# Editing a nanobody against a bacterial cytoplasmic protein

Target, a cytoplasmic protein from bacteria: MINHFEEAHRFSRFNRKSLESDSTCGCFYCIEIYHPEKIDDWADEDENTAICPYCGIDSVIGESSGYPITKEFLKSMHEVWF

Starting nanobody binder, numbered sequentially along its chain: QVQLVESGGGLVQAGDSLRLSCAASGLGSDDYYMGWFRQAPGREREFVASIRSNTDITYGTDSVKGRFAISRDNAKNTMYLQMNSLKPEDTAVYYCAAFEYEYYGRRKMYWGQGTQVTVSS

Predicted complex (target, then binder):
Amino acid sequence: MINHFEEAHRFSRFNRKSLESDSTCGCFYCIEIYHPEKIDDWADEDENTAICPYCGIDSVIGESSGYPITKEFLKSMHEVWF
Amino acid sequence: QVQLVESGGGLVQAGDSLRLSCAASGLGSDDYYMGWFRQAPGREREFVASIRSNTDITYGTDSVKGRFAISRDNAKNTMYLQMNSLKPEDTAVYYCAAFEYEYYGRRKMYWGQGTQVTVSS
């Protein structure tokens, strides 16, 4: 069985290009949901992985992932990954 | 490997200040997150403040903004949390946390053992 909360994690890496076209994203550590324009810091050498502007952890996924950006989904991801 | 050692906790009165320290060792990257979380009895652990080593950009939860300040001494690989104007609701075990921004492997958050902060009224 594929666990959607585990599979969604891959959309939290190298996601700058995808997030630039999204209107909604969320952090699965602190559970904040916001517009990607709030993101002002990027991780890795190429600055392509979003860092959450509220908690500083690179745990942001956007709506372009195809997963629902809701508090319930993000909280479930939190429990799997943290 | 990675070890985080907190210090500076204690019992204080409302309105007092404390400075927490977290000494880190074993981190293999120059670009890492260090942060403080806290957990009061019967409550979920919550984010307090963090700093990115590469940029010194800081983050902090709204309830502590203006009262708590995070900083880092790169030479000592030590992070500090200056806590001013302490309130009884700040009472908690404070945990130092770190991870390296690693993009091809598992996420691994390293945790210290915690230091108790108790603020009496």

All structures here were computer models of target and binder together, and the binding outcomes were predicted from them rather than measured.

## S50R, F99I and R107L

The mutant combining S50R in CDR2 with F99I and R107L in CDR3 was predicted to bind worse than the starting design. It could not be placed reliably on the target. In the starting binder, Ser50 had hydrogen-bonded to the backbone of target Cys55, and Phe99 had rested against target Ile57. Binder Arg107 had made a salt bridge with target Asp58 and hydrogen bonds to His9 and Ser12. Leucine could offer neither, although any of the edits might have contributed.

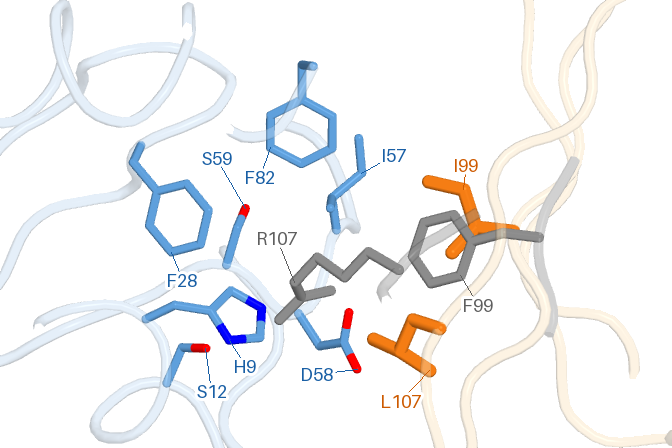
R107L and F99I overlaid on the earlier pose near target Ile57, Asp58 and Phe82, with old side chains gray, new ones orange and target residues blue. These views use one predicted model apiece and draw its polar contacts as dashes; the text follows the consensus of the predictions, so the two can differ.

## Y33D and M109I

Y33D in CDR1, together with M109I in CDR3, left predicted binding about the same, so the starting design stayed. Binder Tyr33 had covered target Gly56 and Ile57, whereas aspartate found no lasting partner. Binder Ile109 kept methionine's contacts with target Tyr29 and Phe82. The nanobody also moved, and its Arg52 swapped a salt bridge with target Asp41 for one with Asp58. That rearrangement may have offset the lost ring.

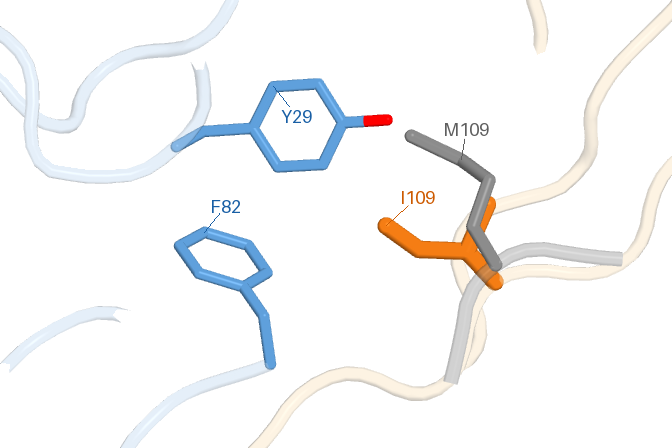
M109I beside target Tyr29 and Phe82, with the old binder overlaid on the new pose.

## G105E, R107S and M109E

Predicted binding was worse with the CDR3 edits G105E, R107S and M109E, and no dependable complex emerged. Binder Gly105 had made a backbone hydrogen bond to target Arg13. The edits removed the arginine paired with target Asp58 and put a charge where binder Met109 had met the rings of target Tyr29 and Phe82. A more negative loop plausibly suited this acidic and aromatic patch poorly.

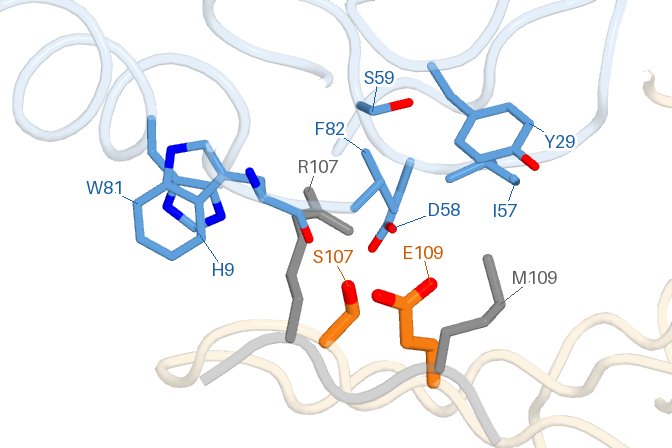
R107S and M109E overlaid on the earlier pose near target Tyr29, Asp58 and Phe82.

## F99I, Y101R and G105Y

A mutant carrying F99I, Y101R and G105Y, all in CDR3, was predicted to bind about as well as the starting design and was not kept. Binder residue 99 traded target Ile57 for Phe82. Binder Tyr101 had touched target Ala43, Ile51 and Asp58 and hydrogen-bonded to the Gly56 backbone; arginine instead formed a salt bridge with Asp58. Binder Tyr105 only grazed target Trp81, while binder Arg107 gained a backbone hydrogen bond to that tryptophan. Gains and losses appeared to balance.

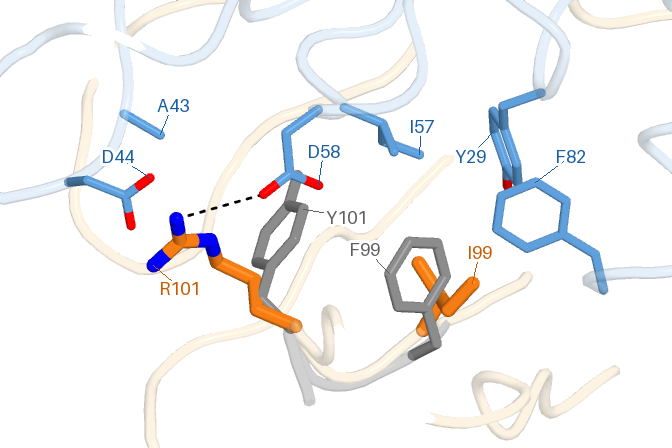
Y101R and F99I near target Ile57, Asp58 and Phe82, with the old binder overlaid on the new pose.

## Y59W

With Y59W alone, in CDR2, the nanobody was predicted to bind far better, and this mutant became the best design so far. Binder Tyr59 had hydrogen-bonded to target Asp41 and lain against Pro53, Cys55 and Gly56. Tryptophan gave up that hydrogen bond and covered target Tyr54, Cys55 and Gly56, its broader ring apparently suiting this loop.

The whole binder settled differently. Its Arg52 left target Asp41, Trp42 and Ile51, its Tyr33 gained a hydrogen bond to the backbone of target Gly56, and its framework Glu44 formed a salt bridge with target Lys75. The benefit may therefore have come partly from the new placement.

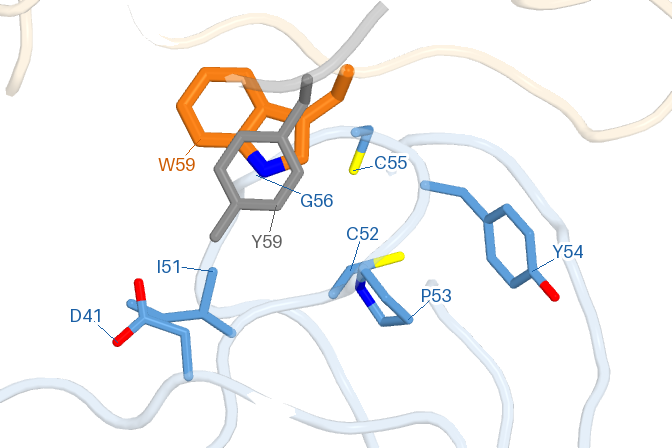
Y59W beside target Asp41 and the loop from Ile51 to Gly56.

## M109I

Added to the Trp59 design, M109I was predicted to bind worse. Binder Met109 had reached both Tyr29 and Phe82 of the target, but the shorter, branched isoleucine reached only Phe82. The binder slid back toward its earlier contacts, regaining the salt bridge to target Asp41 and losing the one to Lys75. Isoleucine had touched both rings when paired with Y33D, so methionine's reach seemed to matter specifically in the newer placement.

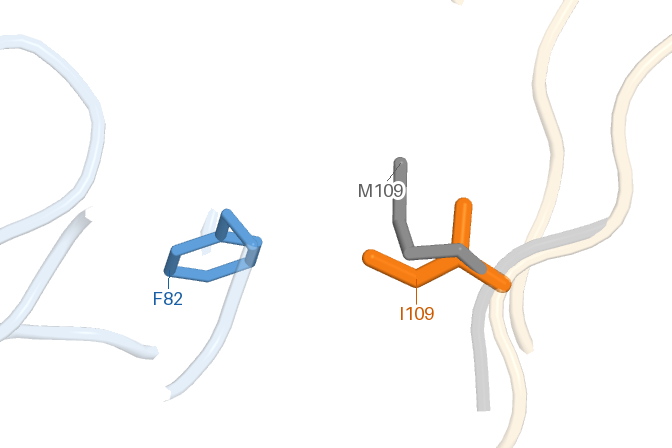
M109I beside target Phe82, with the old binder overlaid on the new pose.

## W59Y, Y101R and Y104G

Reverting to tyrosine with W59Y, alongside Y101R and Y104G in CDR3, gave worse predicted binding than the best design so far. Binder Tyr59 touched the same target residues as tryptophan, Tyr54 through Gly56, though with a smaller ring. Binder Tyr101 had only brushed target Asp58, and Tyr104 had leaned on target Arg13; neither replacement held a contact. Reduced aromatic surface was a plausible cause, but it could not be assigned to one position.

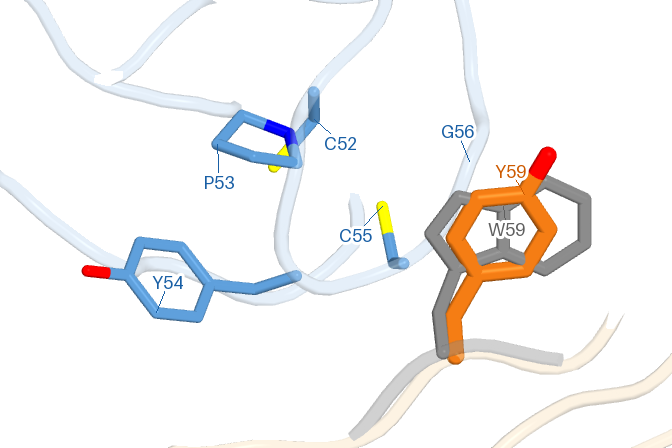
W59Y against the target loop from Cys52 to Gly56.

## W59Y, Y104G and R106P

The mutant with W59Y, Y104G and R106P was predicted to bind far worse. Binder Tyr59 turned back to target Asp41, and Gly104 scarcely reached target Arg13. In CDR3, Arg106 had formed a salt bridge with target Glu6, hydrogen-bonded to the Val80 backbone and lain along Val80 and Trp81. Proline retained only the Trp81 contact. The binder also moved, separating its Glu44 from target Lys75 and its Phe47 from target Tyr29. The preceding mutant had shared W59Y and Y104G, which cast suspicion on proline, although the two also differed at position 101.

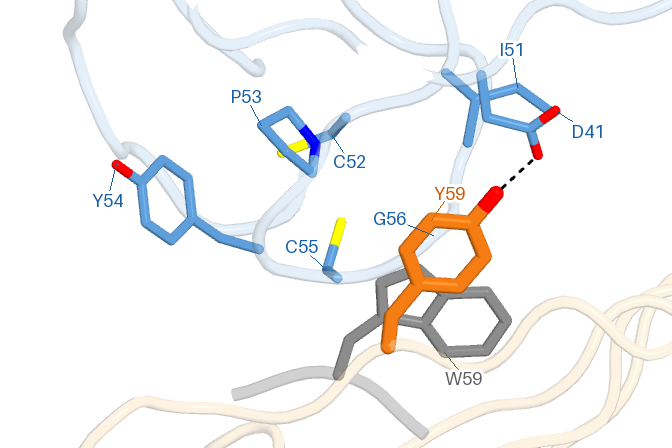
W59Y near target Asp41, Ile51, Pro53 and Gly56.

## G105N, R106E and R107Y

Far worse binding was predicted for the consecutive CDR3 edits G105N, R106E and R107Y, which yielded no trustworthy complex. Binder Gly105 had only skimmed target Trp81, but binder Arg106 and Arg107 had paired with target Glu6 and Asp58, respectively. Both positive charges were now gone, and the new glutamate might have been repelled by Glu6.

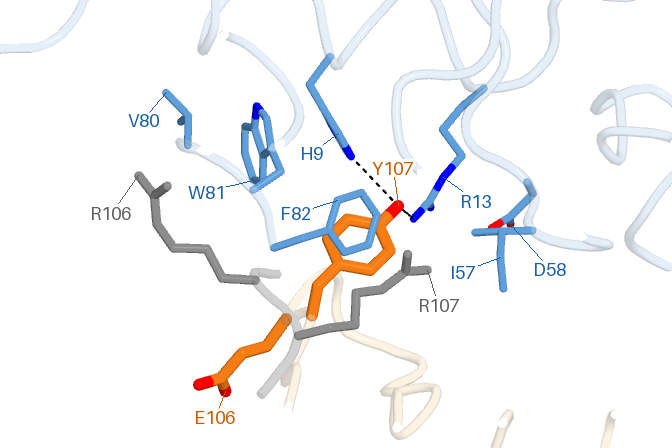
R107Y and R106E near target Asp58, Val80, Trp81 and Phe82.

## Y33D

On its own, Y33D was predicted to bind far worse than the best design so far. Binder Tyr33 had hydrogen-bonded to the backbone of target Gly56 and covered Gly56 and Ile57. The short, charged aspartate hardly reached Ile57. This edit had been tolerated alongside M109I in the starting design, where Tyr33 lacked that hydrogen bond, suggesting that the newer placement depended more on the tyrosine.

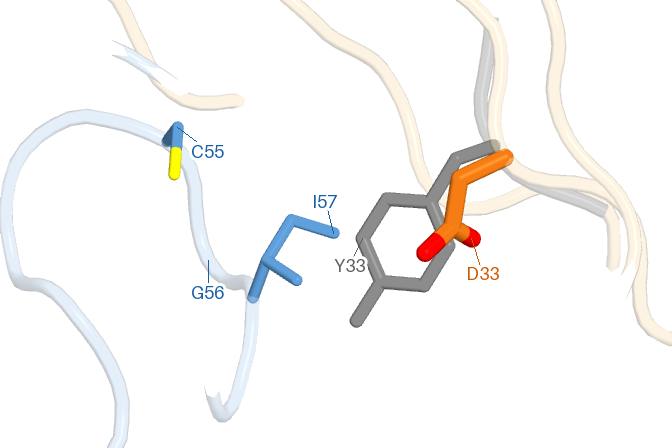
Y33D beside target Cys55, Gly56 and Ile57.

## Y33V

Y33V also produced far worse predicted binding, and the modeling did not settle on a credible placement. Valine was hydrophobic, but it lacked both the length and the hydroxyl of binder Tyr33. Taken with the aspartate result, this suggested that simply avoiding charge was not enough, and that the site near target Gly56 and Ile57 favored a large ring able to hydrogen-bond.

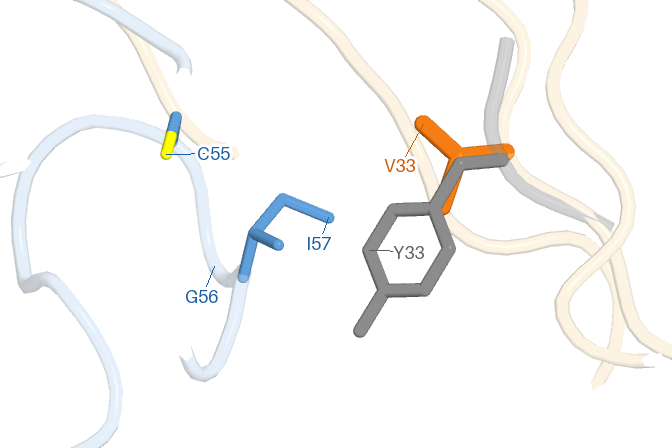
Y33V overlaid on the earlier pose beside target Cys55, Gly56 and Ile57.

## G105P

The single CDR3 edit G105P was predicted to bind far worse. Binder Gly105 had made only glancing contact with target Trp81, and proline made no persistent contact, so direct interactions explained little. The binder shifted, however: its Glu44 lost target Lys75, and its Arg52 returned to target Asp41. Proline restricts the backbone and may have reshaped the loop. Tyrosine had been tolerated here in an earlier combination, so rigidity seemed a likelier problem than bulk.

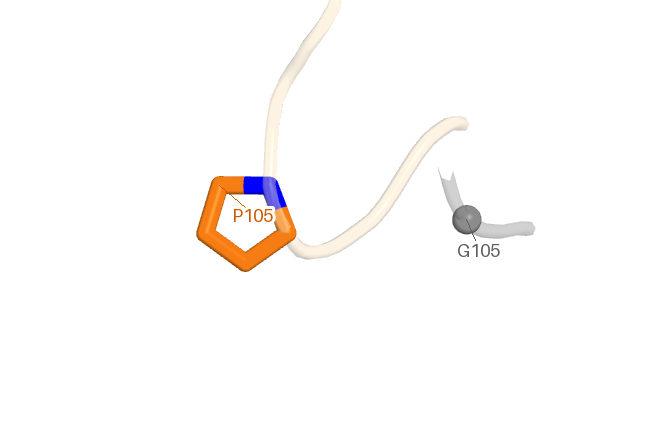
G105P with the old binder overlaid on the new pose and no target residue near enough to draw.

## F99W, Y103L and Y104F

Together, the CDR3 edits F99W, Y103L and Y104F were predicted to make binding far worse, leaving the binder's position uncertain. Binder Phe99 had sat among target Tyr29, Ile57 and Phe82, where tryptophan may have been too bulky. Binder Tyr103 and Tyr104 had both met target Arg13, the former only lightly, and their changes could also have contributed.

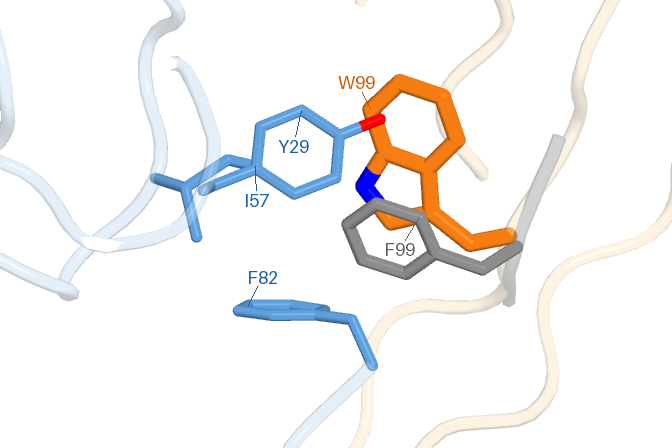
F99W overlaid on the earlier pose among target Tyr29, Ile57 and Phe82.

## S50I, Y101K and R106I

The mutant bearing S50I, Y101K and R106I was predicted to bind far worse and gave no convincing complex. Isoleucine could not reproduce the side-chain hydrogen bond from binder Ser50 to the backbone of target Cys55, and it may have crowded that loop. At binder position 106, isoleucine removed the charge that had paired with target Glu6. Binder Tyr101 had little contact to lose, but the effects were not separated.

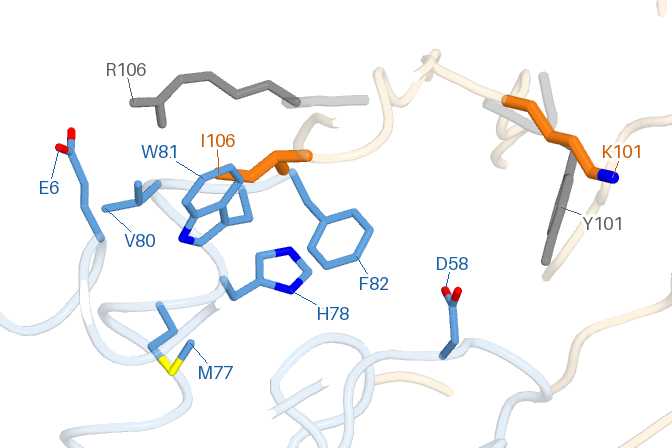
R106I and Y101K overlaid on the earlier pose near target Glu6, Asp58, Val80 and Trp81.

## F99I and R106K

Pairing F99I with R106K in CDR3 gave a mutant predicted to bind better, and it became the best design so far. Binder Ile99 kept target Tyr29 and Ile57 but lost Phe82. Binder Lys106 still lay along target Val80 and Trp81, without arginine's salt bridge to Glu6 or its hydrogen bond to Val80. These losses did not explain the improvement, and neither edit could be credited alone. They did show that the Glu6 salt bridge was dispensable in this design.

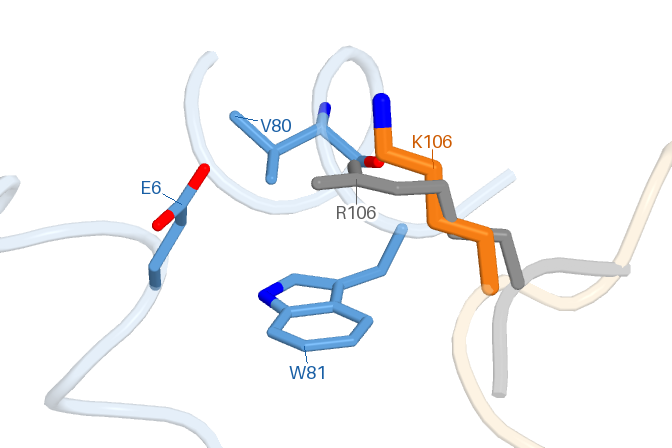
R106K near target Glu6, Val80 and Trp81.

## G28S, I99P and Y103E

G28S in CDR1, with I99P and Y103E in CDR3, was predicted to bind far worse than the design carrying Ile99 and Lys106. No reliable placement was found. Binder Gly28 had held no consistent target contact, Ile99 had touched target Tyr29 and Ile57, and Tyr103 had just brushed target His9 and Asp58. Removing a glycine and adding a proline could each have altered loop shape, but the contacts did not identify a cause.

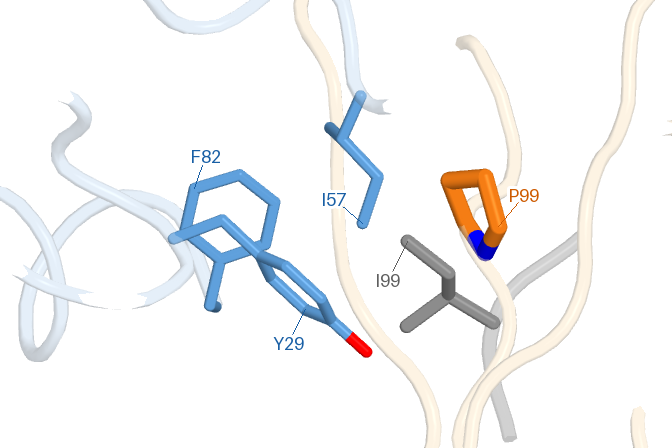
I99P near target Tyr29, Ile57 and Phe82.

## I57T, I99P and Y103E

With I57T in CDR2 accompanying I99P and Y103E, the mutant was predicted to bind better and became the best design so far. Binder residue 57 had no stable contact before or after, and Glu103 had none either. Binder Pro99 kept only target Tyr29, and binder Lys106 lost target Val80. Meanwhile, binder Tyr33 gained contact with target Tyr29 and Cys55, moving its hydrogen bond from the Gly56 backbone to that of Cys55.

The gain may have come indirectly, through this closer fit of Tyr33. Because the preceding mutant shared I99P and Y103E, the contrast pointed to harm from G28S, help from I57T, or both.

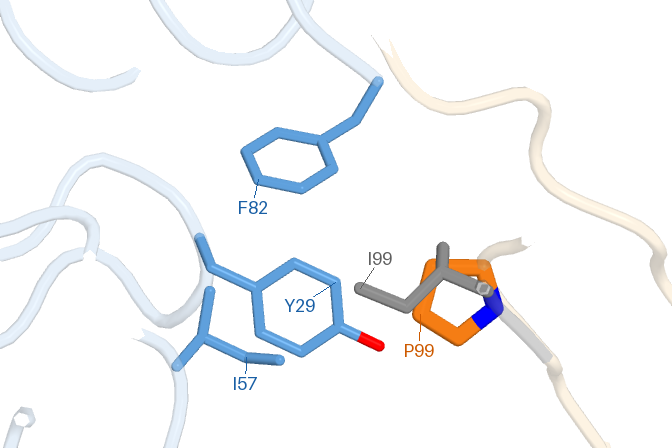
I99P beside target Tyr29, Ile57 and Phe82.

## The overall best design

The best design carried I57T, Y59W, F99P, Y103E and R106K relative to the start. It was predicted to bind far better than the starting nanobody, with a confidently modeled interface.

Its sequence: QVQLVESGGGLVQAGDSLRLSCAASGLGSDDYYMGWFRQAPGREREFVASIRSNTDTTWGTDSVKGRFAISRDNAKNTMYLQMNSLKPEDTAVYYCAAPEYEEYGKRKMYWGQGTQVTVSS

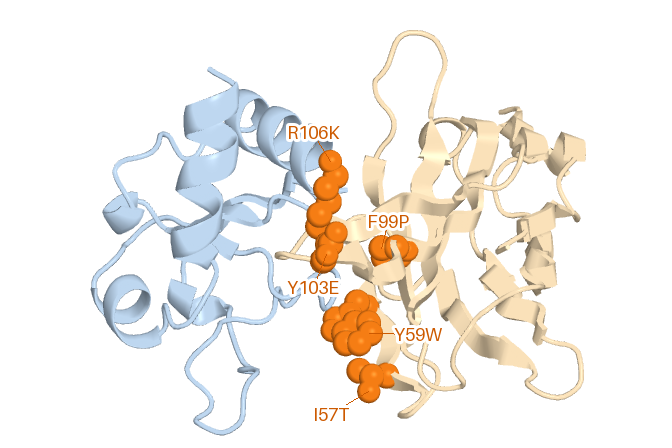
The whole final complex, with the target pale blue, the binder pale orange and side chains differing from the start shown as orange spheres.

## What this target wanted from a binder

The predictions favored aromatic cover for the target loop from Tyr54 to Ile57, with hydrogen bonds to its backbone. Binder Trp59 gave the only improvement traced to a single edit, and Tyr33 supplied both a ring and a hydrogen bond. Small, polar Ser50 bonded to target Cys55, while the binder's Gly60 backbone bonded to target Tyr54.

Target Tyr29 was met by nonpolar surface from binder Tyr33, Phe37, Phe47, Pro99 and Met109, with the flexible methionine also reaching target Phe82. Compact nonpolar residues were accommodated at binder position 99. The favored designs placed a long, positive side chain at binder position 106 against target Trp81, and paired binder Arg107 with target Asp58 and binder Glu44 with target Lys75.

Once Trp59 was present, the predictions argued against aspartate or valine at binder position 33, proline at 105 and isoleucine at 109. Replacing Ser50 with something larger, removing the positive charge at 106 or 107, or changing Gly28 also accompanied worse predicted binding, although those edits were only seen in combinations.